Student: My target is an L,D-transpeptidase from Actinomycetota, possibly just one domain of it, and my starting design is a 67-residue minibinder.

Target: MRLVVSRSRYRATLFDRGRVIWTSPIGVGAPSTPTPAGAFWVREKFRVTTLGGSFGPRAIGTSNYSTLSDWPGGGVIGLHGTNEPDLIPGRPSHGCIRIPNQAITRLYDLLPIGTPITIG

Starting design: MKRITLPEGYEVDLPYERNGTWAFEAVDPSLTDAQVERIARLIERRYSAKAEAGIDDDGRAKFFAVR

In silico complex, binder last:
Amino acid sequence: MRLVVSRSRYRATLFDRGRVIWTSPIGVGAPSTPTPAGAFWVREKFRVTTLGGSFGPRAIGTSNYSTLSDWPGGGVIGLHGTNEPDLIPGRPSHGCIRIPNQAITRLYDLLPIGTPITIG
Amino acid sequence: MKRITLPEGYEVDLPYERNGTWAFEAVDPSLTDAQVERIARLIERRYSAKAEAGIDDDGRAKFFAVR
Repeated sequence: MRLVVSRSRYRATLFDRGRVIWTSPIGVGAPSTPTPAGAFWVREKFRVTTLGGSFGPRAIGTSNYSTLSDWPGGGVIGLHGTNEPDLIPGRPSHGCIRIPNQAITRLYDLLPIGTPITIG
Repeated sequence: MKRITLPEGYEVDLPYERNGTWAFEAVDPSLTDAQVERIARLIERRYSAKAEAGIDDDGRAKFFAVR
């Protein structure tokens, strides 16, 4: 299984042995605070407990604690839902990948810890 | 890794702090949802920041704060 993120196309797609099983439009980092490109993996998965917060219902941490950008918590929280769905697709964030709440809930249920993540 | 003592006897580890962004991990592995929410509010007060909280599949609470 592999998660592929395209910053230029504003889209994330989950492949299972080459077959698309999930896809969504996404928000990415603003030009001044870009989402980092590279190879990562799913390190942590959290059910968000904060009511009405900006992470929506689910958050996913990645393997790379970037020191070069505003990638939140150095990748501790790399992908999450949103309370601002009208900003997707786009570049509204300080580096996080924002996903519509229904889509991230589905992704969360499908996505094992350790799944490779490619961000282009 | 720095350990922070918060009011009401709560402790969190601070594995990440940079540029007005903090990540914390709860020391106690068995916090209730109410306690997790309370800790998030205490973090916001201590660091003058907005905090989000979540619980992983092992039940460990994590916190993310941004000023």

How does the binder sit?

Tutor: The structures and binding changes here are all computed, not measured. The binder's fourth strand pairs with the target, A53 and I55 making backbone hydrogen bonds to target T49 and R47. Binder D56 and K62 flank target F46, and K62 forms a salt bridge with target E44. Binder E52 and F64 meet target F55, while binder Y16 lies against the target loop at G73 and G74.

Student: Taking this as the parent sequence, what happens to binding in the Y16T/A53W variant?

Tutor: It likely goes down. Threonine loses the tyrosine's contact with target G73 and G74, and the binder shifts. W53 still hydrogen-bonds through its backbone to target T49 and T50. Losing the ring may be the cost, but the two substitutions can't be separated.

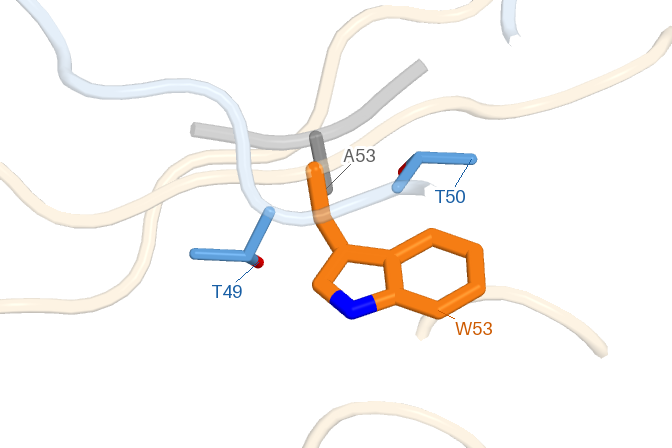
A53W beside target T49 and T50, with the old side chain gray, the new one orange and target residues blue. The close-ups each come from a single predicted structure, whose polar contacts are dashed; the text counts only contacts that most of the models share.

Student: Does the R18M variant bind more tightly than the parent sequence?

Tutor: No, less tightly, by prediction. Binder R18 rests against target T67, whereas methionine only grazes target G73 to G75. Binder D56 and F64 also lose their hold on target F46, F55 and I77, so the arginine may help seat the whole sheet.

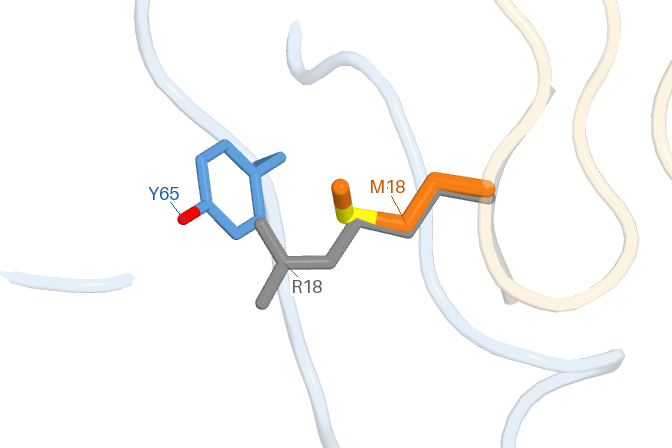
R18M near target Y65, with the old binder laid onto the new pose.

Student: How would A53V/F64Y change the interaction?

Tutor: It is predicted to weaken it. V53 keeps the backbone bonds, but the ring at binder position 64 leaves target F55 and I77 for F46 and P72. Binder I55 and D56 lose packing too. The added hydroxyl may suit that nonpolar patch poorly, though valine could share the blame.

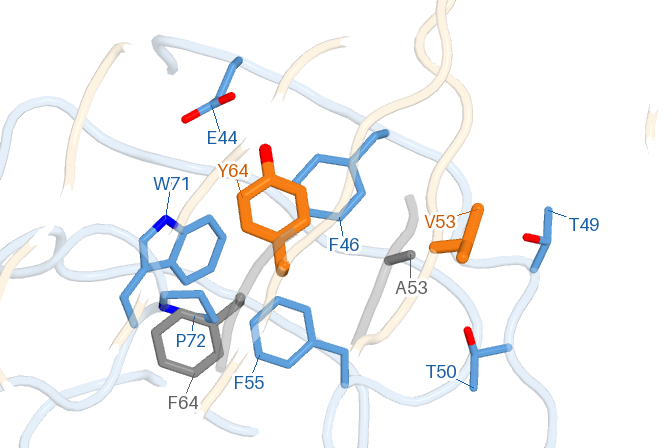
A53V/F64Y with target E44, F46, T49, T50, F55, W71 and P72.

Student: What does I55Q do to the strength of the complex?

Tutor: It weakens it greatly in the model, leaving no reliable placement for the binder. I55 bonds to the backbone of target R47 and leans on T49. Isoleucine is branched and favors strands, so a flexible, polar glutamine may undermine both the pairing and the packing.

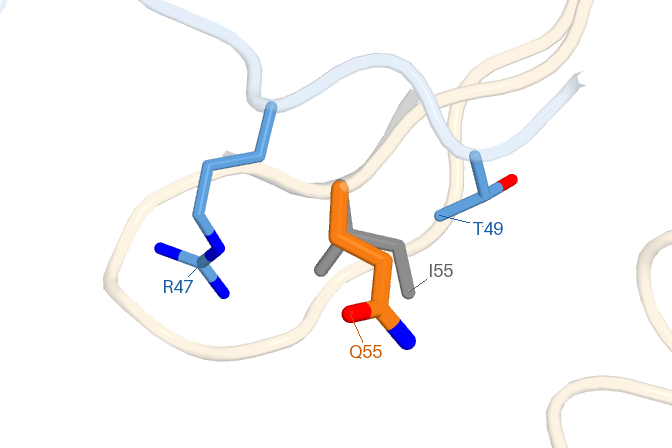
I55Q beside target R47 and T49.

Student: Could A23Y/I55Q boost affinity?

Tutor: No, it likely reduces it sharply, again with no dependable pose. Binder A23 normally touches target V76, and tyrosine needs much more room. But I55Q does this much alone, so we learn little about the tyrosine.

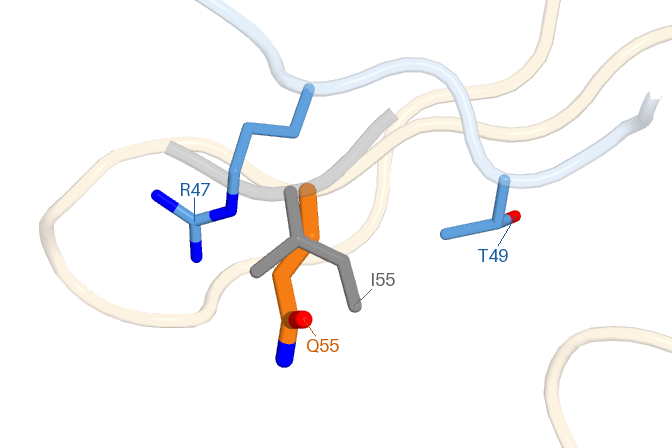
The I55Q substitution of A23Y/I55Q, with target R47 and T49.

Student: What happens to binding with A53L?

Tutor: It likely falls steeply, and the binder has no convincing position. A53 holds target T49 and T50 through its backbone. Tryptophan and valine both keep those bonds in their variants, so bulk alone is no explanation, and the contacts don't reveal why leucine fares so badly.

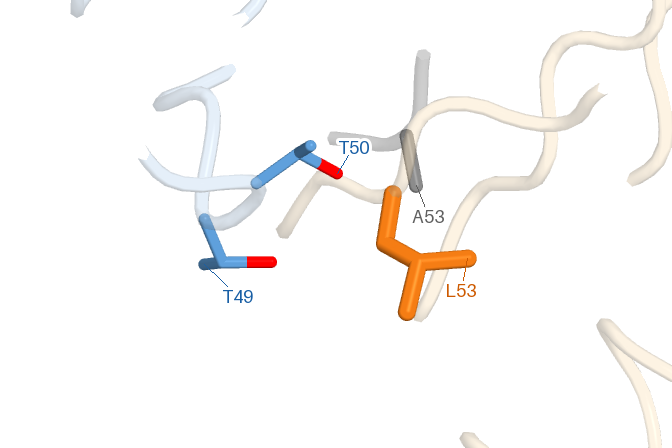
A53L beside target T49 and T50.

Student: Does N19E/E37K bind more tightly than the parent sequence?

Tutor: No, it is predicted to bind far less tightly, without a trustworthy pose. Binder N19, in a loop, only brushes target D70, and E37, on the helix, brushes target T49 and T50. Glutamate might repel D70, or the helix might tolerate the charge reversal poorly, but such faint contacts settle nothing.

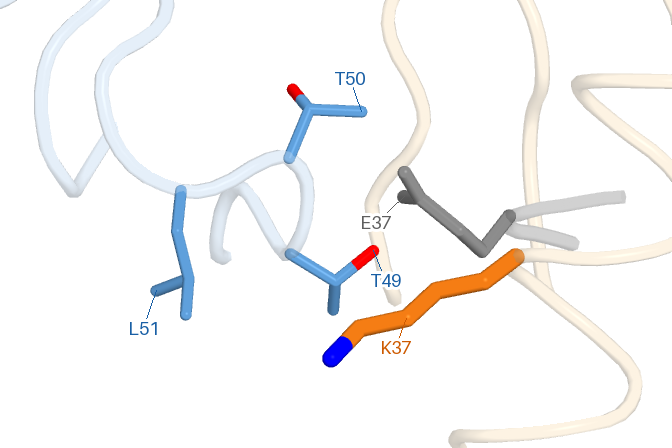
The E37K substitution of N19E/E37K, with target T49, T50 and L51.

Student: How would A23K/E52H affect the interaction?

Tutor: It would probably weaken it. Binder K23 trades alanine's contact with target V76 for a salt bridge to E44. H52 still reaches target S54 and F55, but lacks the glutamate's bonds to their backbone and its contacts with T50 and G53. The new salt bridge apparently can't cover the combined losses.

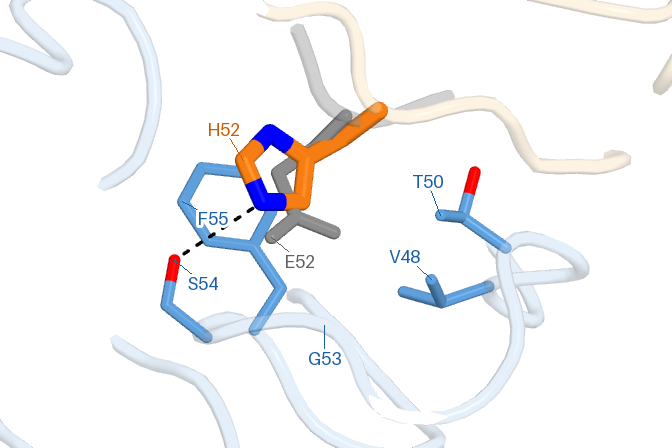
The E52H substitution of A23K/E52H, with target V48, T50, G53, S54 and F55.

Student: What does E52M/D56T do to the complex?

Tutor: It strengthens it, according to the prediction. Binder M52 gives up the glutamate's hydrogen bonds and settles against target V48 and F55, nonpolar partners that suit a flexible, greasy side chain. T56 keeps the contact with target F46 and removes a negative charge near target E44, which now gains a salt bridge from binder R60 and packing from K62. Either substitution could be responsible, and both enter the parent sequence.

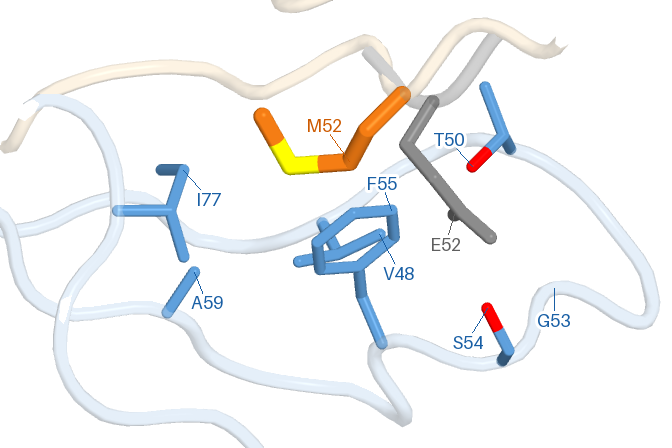
The E52M substitution of E52M/D56T, with target V48, T50, G53, S54, F55, A59 and I77.

Student: Could adding P15H/V36T raise affinity?

Tutor: Yes, it likely does. Binder V36 only skims target T49, while threonine, similar in shape, offers a hydroxyl and hydrogen-bonds to it. Nearby, binder D33 gains contact with T49 and a salt bridge to target R47. Neither proline nor histidine at position 15 holds the target steadily, so T36 is the easier explanation, though an unproven one. Both are carried forward.

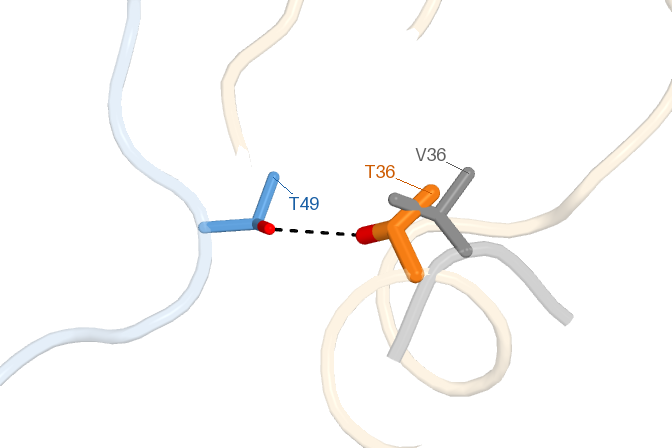
The V36T substitution of P15H/V36T, with target T49.

Student: What happens to binding with G54D?

Tutor: It likely drops a long way, with no well-defined complex. Binder G54 sits in the paired strand, lightly touching the target from F46 to T49. An aspartate there may force a charge against nonpolar F46 and V48, where water can hardly reach it.

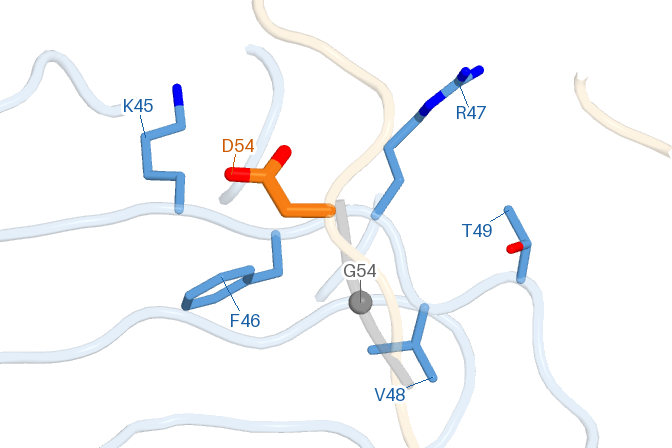
G54D with target K45, F46, R47, V48 and T49.

Student: Is R18H/G54T a tighter binder than the parent sequence?

Tutor: No, it is expected to be weaker. Binder T54 does fit against target F46 and V48, and D57 gains a backbone bond to target K45. But H18 loses arginine's contact with target T67, and binder Y16, T21 and M52 each give up some packing. Position 54 can evidently hold an uncharged side chain, though its value is unclear with R18 changed too.

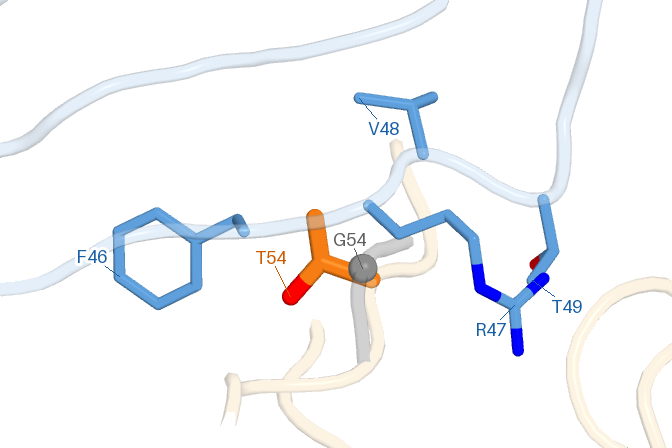
The G54T substitution of R18H/G54T, with target F46, R47, V48 and T49.

Student: How would Y16W/D57N change things?

Tutor: It would weaken the predicted interaction considerably. In the parent sequence, Y16 hydrogen-bonds to the backbone of target G73 and G74 and also touches V76. Tryptophan, lacking the hydroxyl, keeps only a contact with G73. Binder N57 swaps the aspartate's bond to target Y108 for a backbone bond to R43. The binder shifts and M52 leaves target I77, but I can't assign this to either substitution alone.

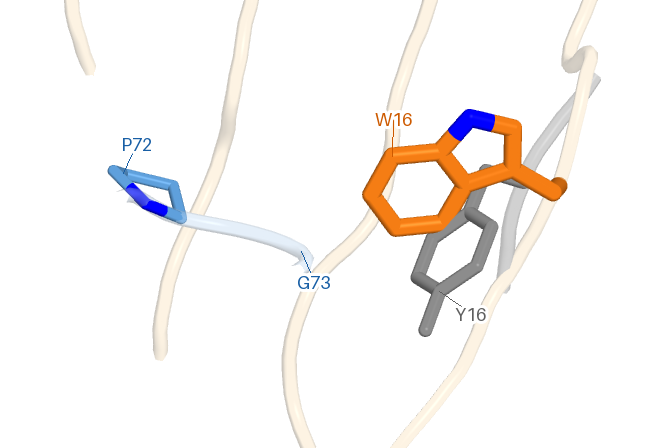
The Y16W substitution of Y16W/D57N, with target P72 and G73 and the old binder laid onto the new pose.

Student: What does D57T do to the strength of the complex?

Tutor: It likely strengthens it. This binder loop residue gives up its hydrogen bond to target Y108 and nestles against target K45. Threonine's methyl group may suit the lysine's hydrocarbon stem, and a neutral residue is generally easier to shield from water than aspartate. Here the gain belongs to a single substitution, which joins the parent sequence.

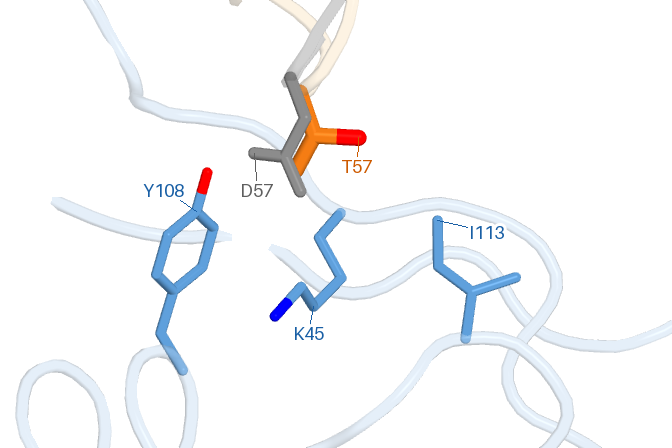
D57T with target K45, Y108 and I113.

Student: Could N19D improve affinity?

Tutor: No, binding likely stays about level. Neither asparagine nor aspartate makes a lasting target contact from this binder loop, which probably explains the indifference. The parent sequence keeps N19.

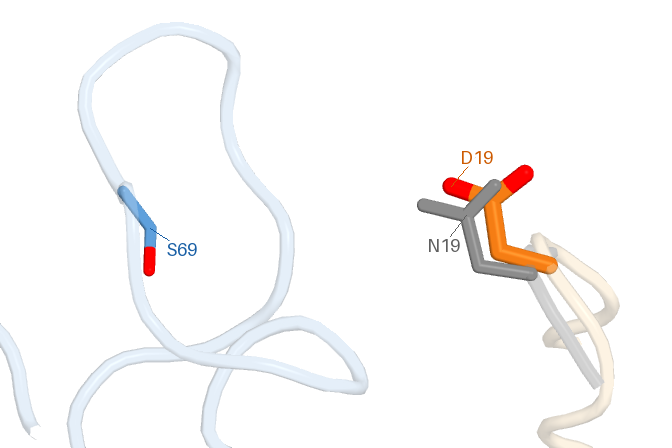
N19D near target S69.

Student: What happens to binding in the Y16A/F64Y variant?

Tutor: It likely goes far down. Alanine hardly reaches target G73 and loses the bond to the G74 backbone. Binder Y64 again turns to target F46 and P72, abandoning F55, V76 and I77. The pose shifts, with binder A23 leaving target V76 and M52 leaving A59 and I77. Both substitutions remove contacts, so both may contribute.

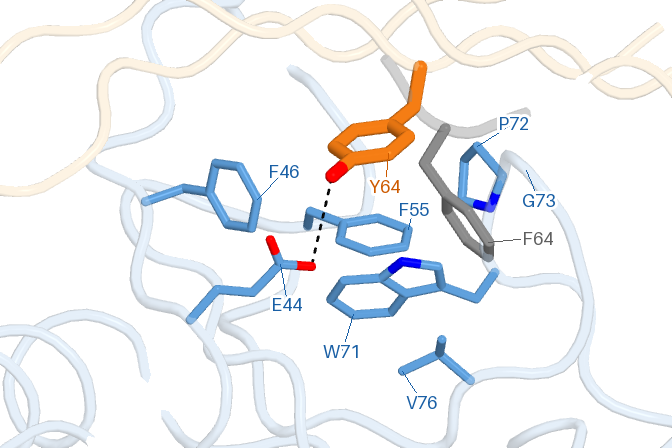
The F64Y substitution of Y16A/F64Y, with target E44, F46, F55, W71, P72, G73 and V76.

Student: Does T56N/K62P bind more tightly than the parent sequence?

Tutor: No, far less tightly in the prediction, which finds no credible pose. Binder T56 and K62 both lie against target E44 and F46, with K62 supplying a salt bridge. Proline removes that charge and a backbone NH from a strand, and asparagine favors strands less than threonine does. The binder's own sheet may therefore suffer as well.

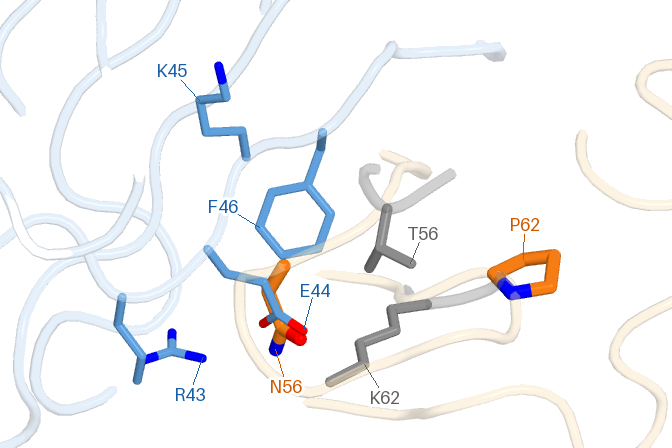
T56N/K62P with target R43, E44, K45 and F46, the variant laid onto the earlier design's pose.

Student: Which design comes out best overall?

Tutor: The one carrying P15H/V36T/E52M/D56T/D57T. It is predicted to bind far better than the starting design, with a confidently modelled interface.

Final design: MKRITLPEGYEVDLHYERNGTWAFEAVDPSLTDAQTERIARLIERRYSAKAMAGITTDGRAKFFAVR

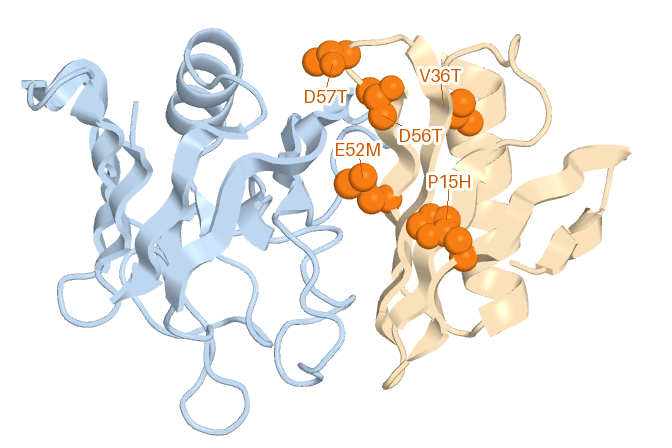
The whole final complex, with the target pale blue, the binder pale orange and side chains that differ from the start as orange spheres.

Student: So what does this target want from a binder?

Tutor: The predictions favor a strand paired with target R47 and T49, with alanine at binder position 53, isoleucine at 55 and glycine between them. They favor nonpolar side chains over the neighboring patch: binder M52 reaches target F46, V48, F55, A59 and I77, F64 covers F55, V76 and I77, and the small A23 meets V76.

Around that core, they favor binder Y16 for its ring and hydroxyl at target G73 and G74, a positive K62 at target E44, and a negative D33 at target R47. Threonine suits binder positions 36, 56 and 57, facing target T49, F46 and K45 respectively, though only T57 is shown to help by itself. Binder R18 is worth keeping, although it has no steady contact in the final model.

The clearest things to avoid are L53, D54, Q55 and M18 in the binder. Tyrosine at 64, proline at 62, lysine at 37 and replacements for Y16 also look unfavorable in the predictions, but each appears only alongside another substitution.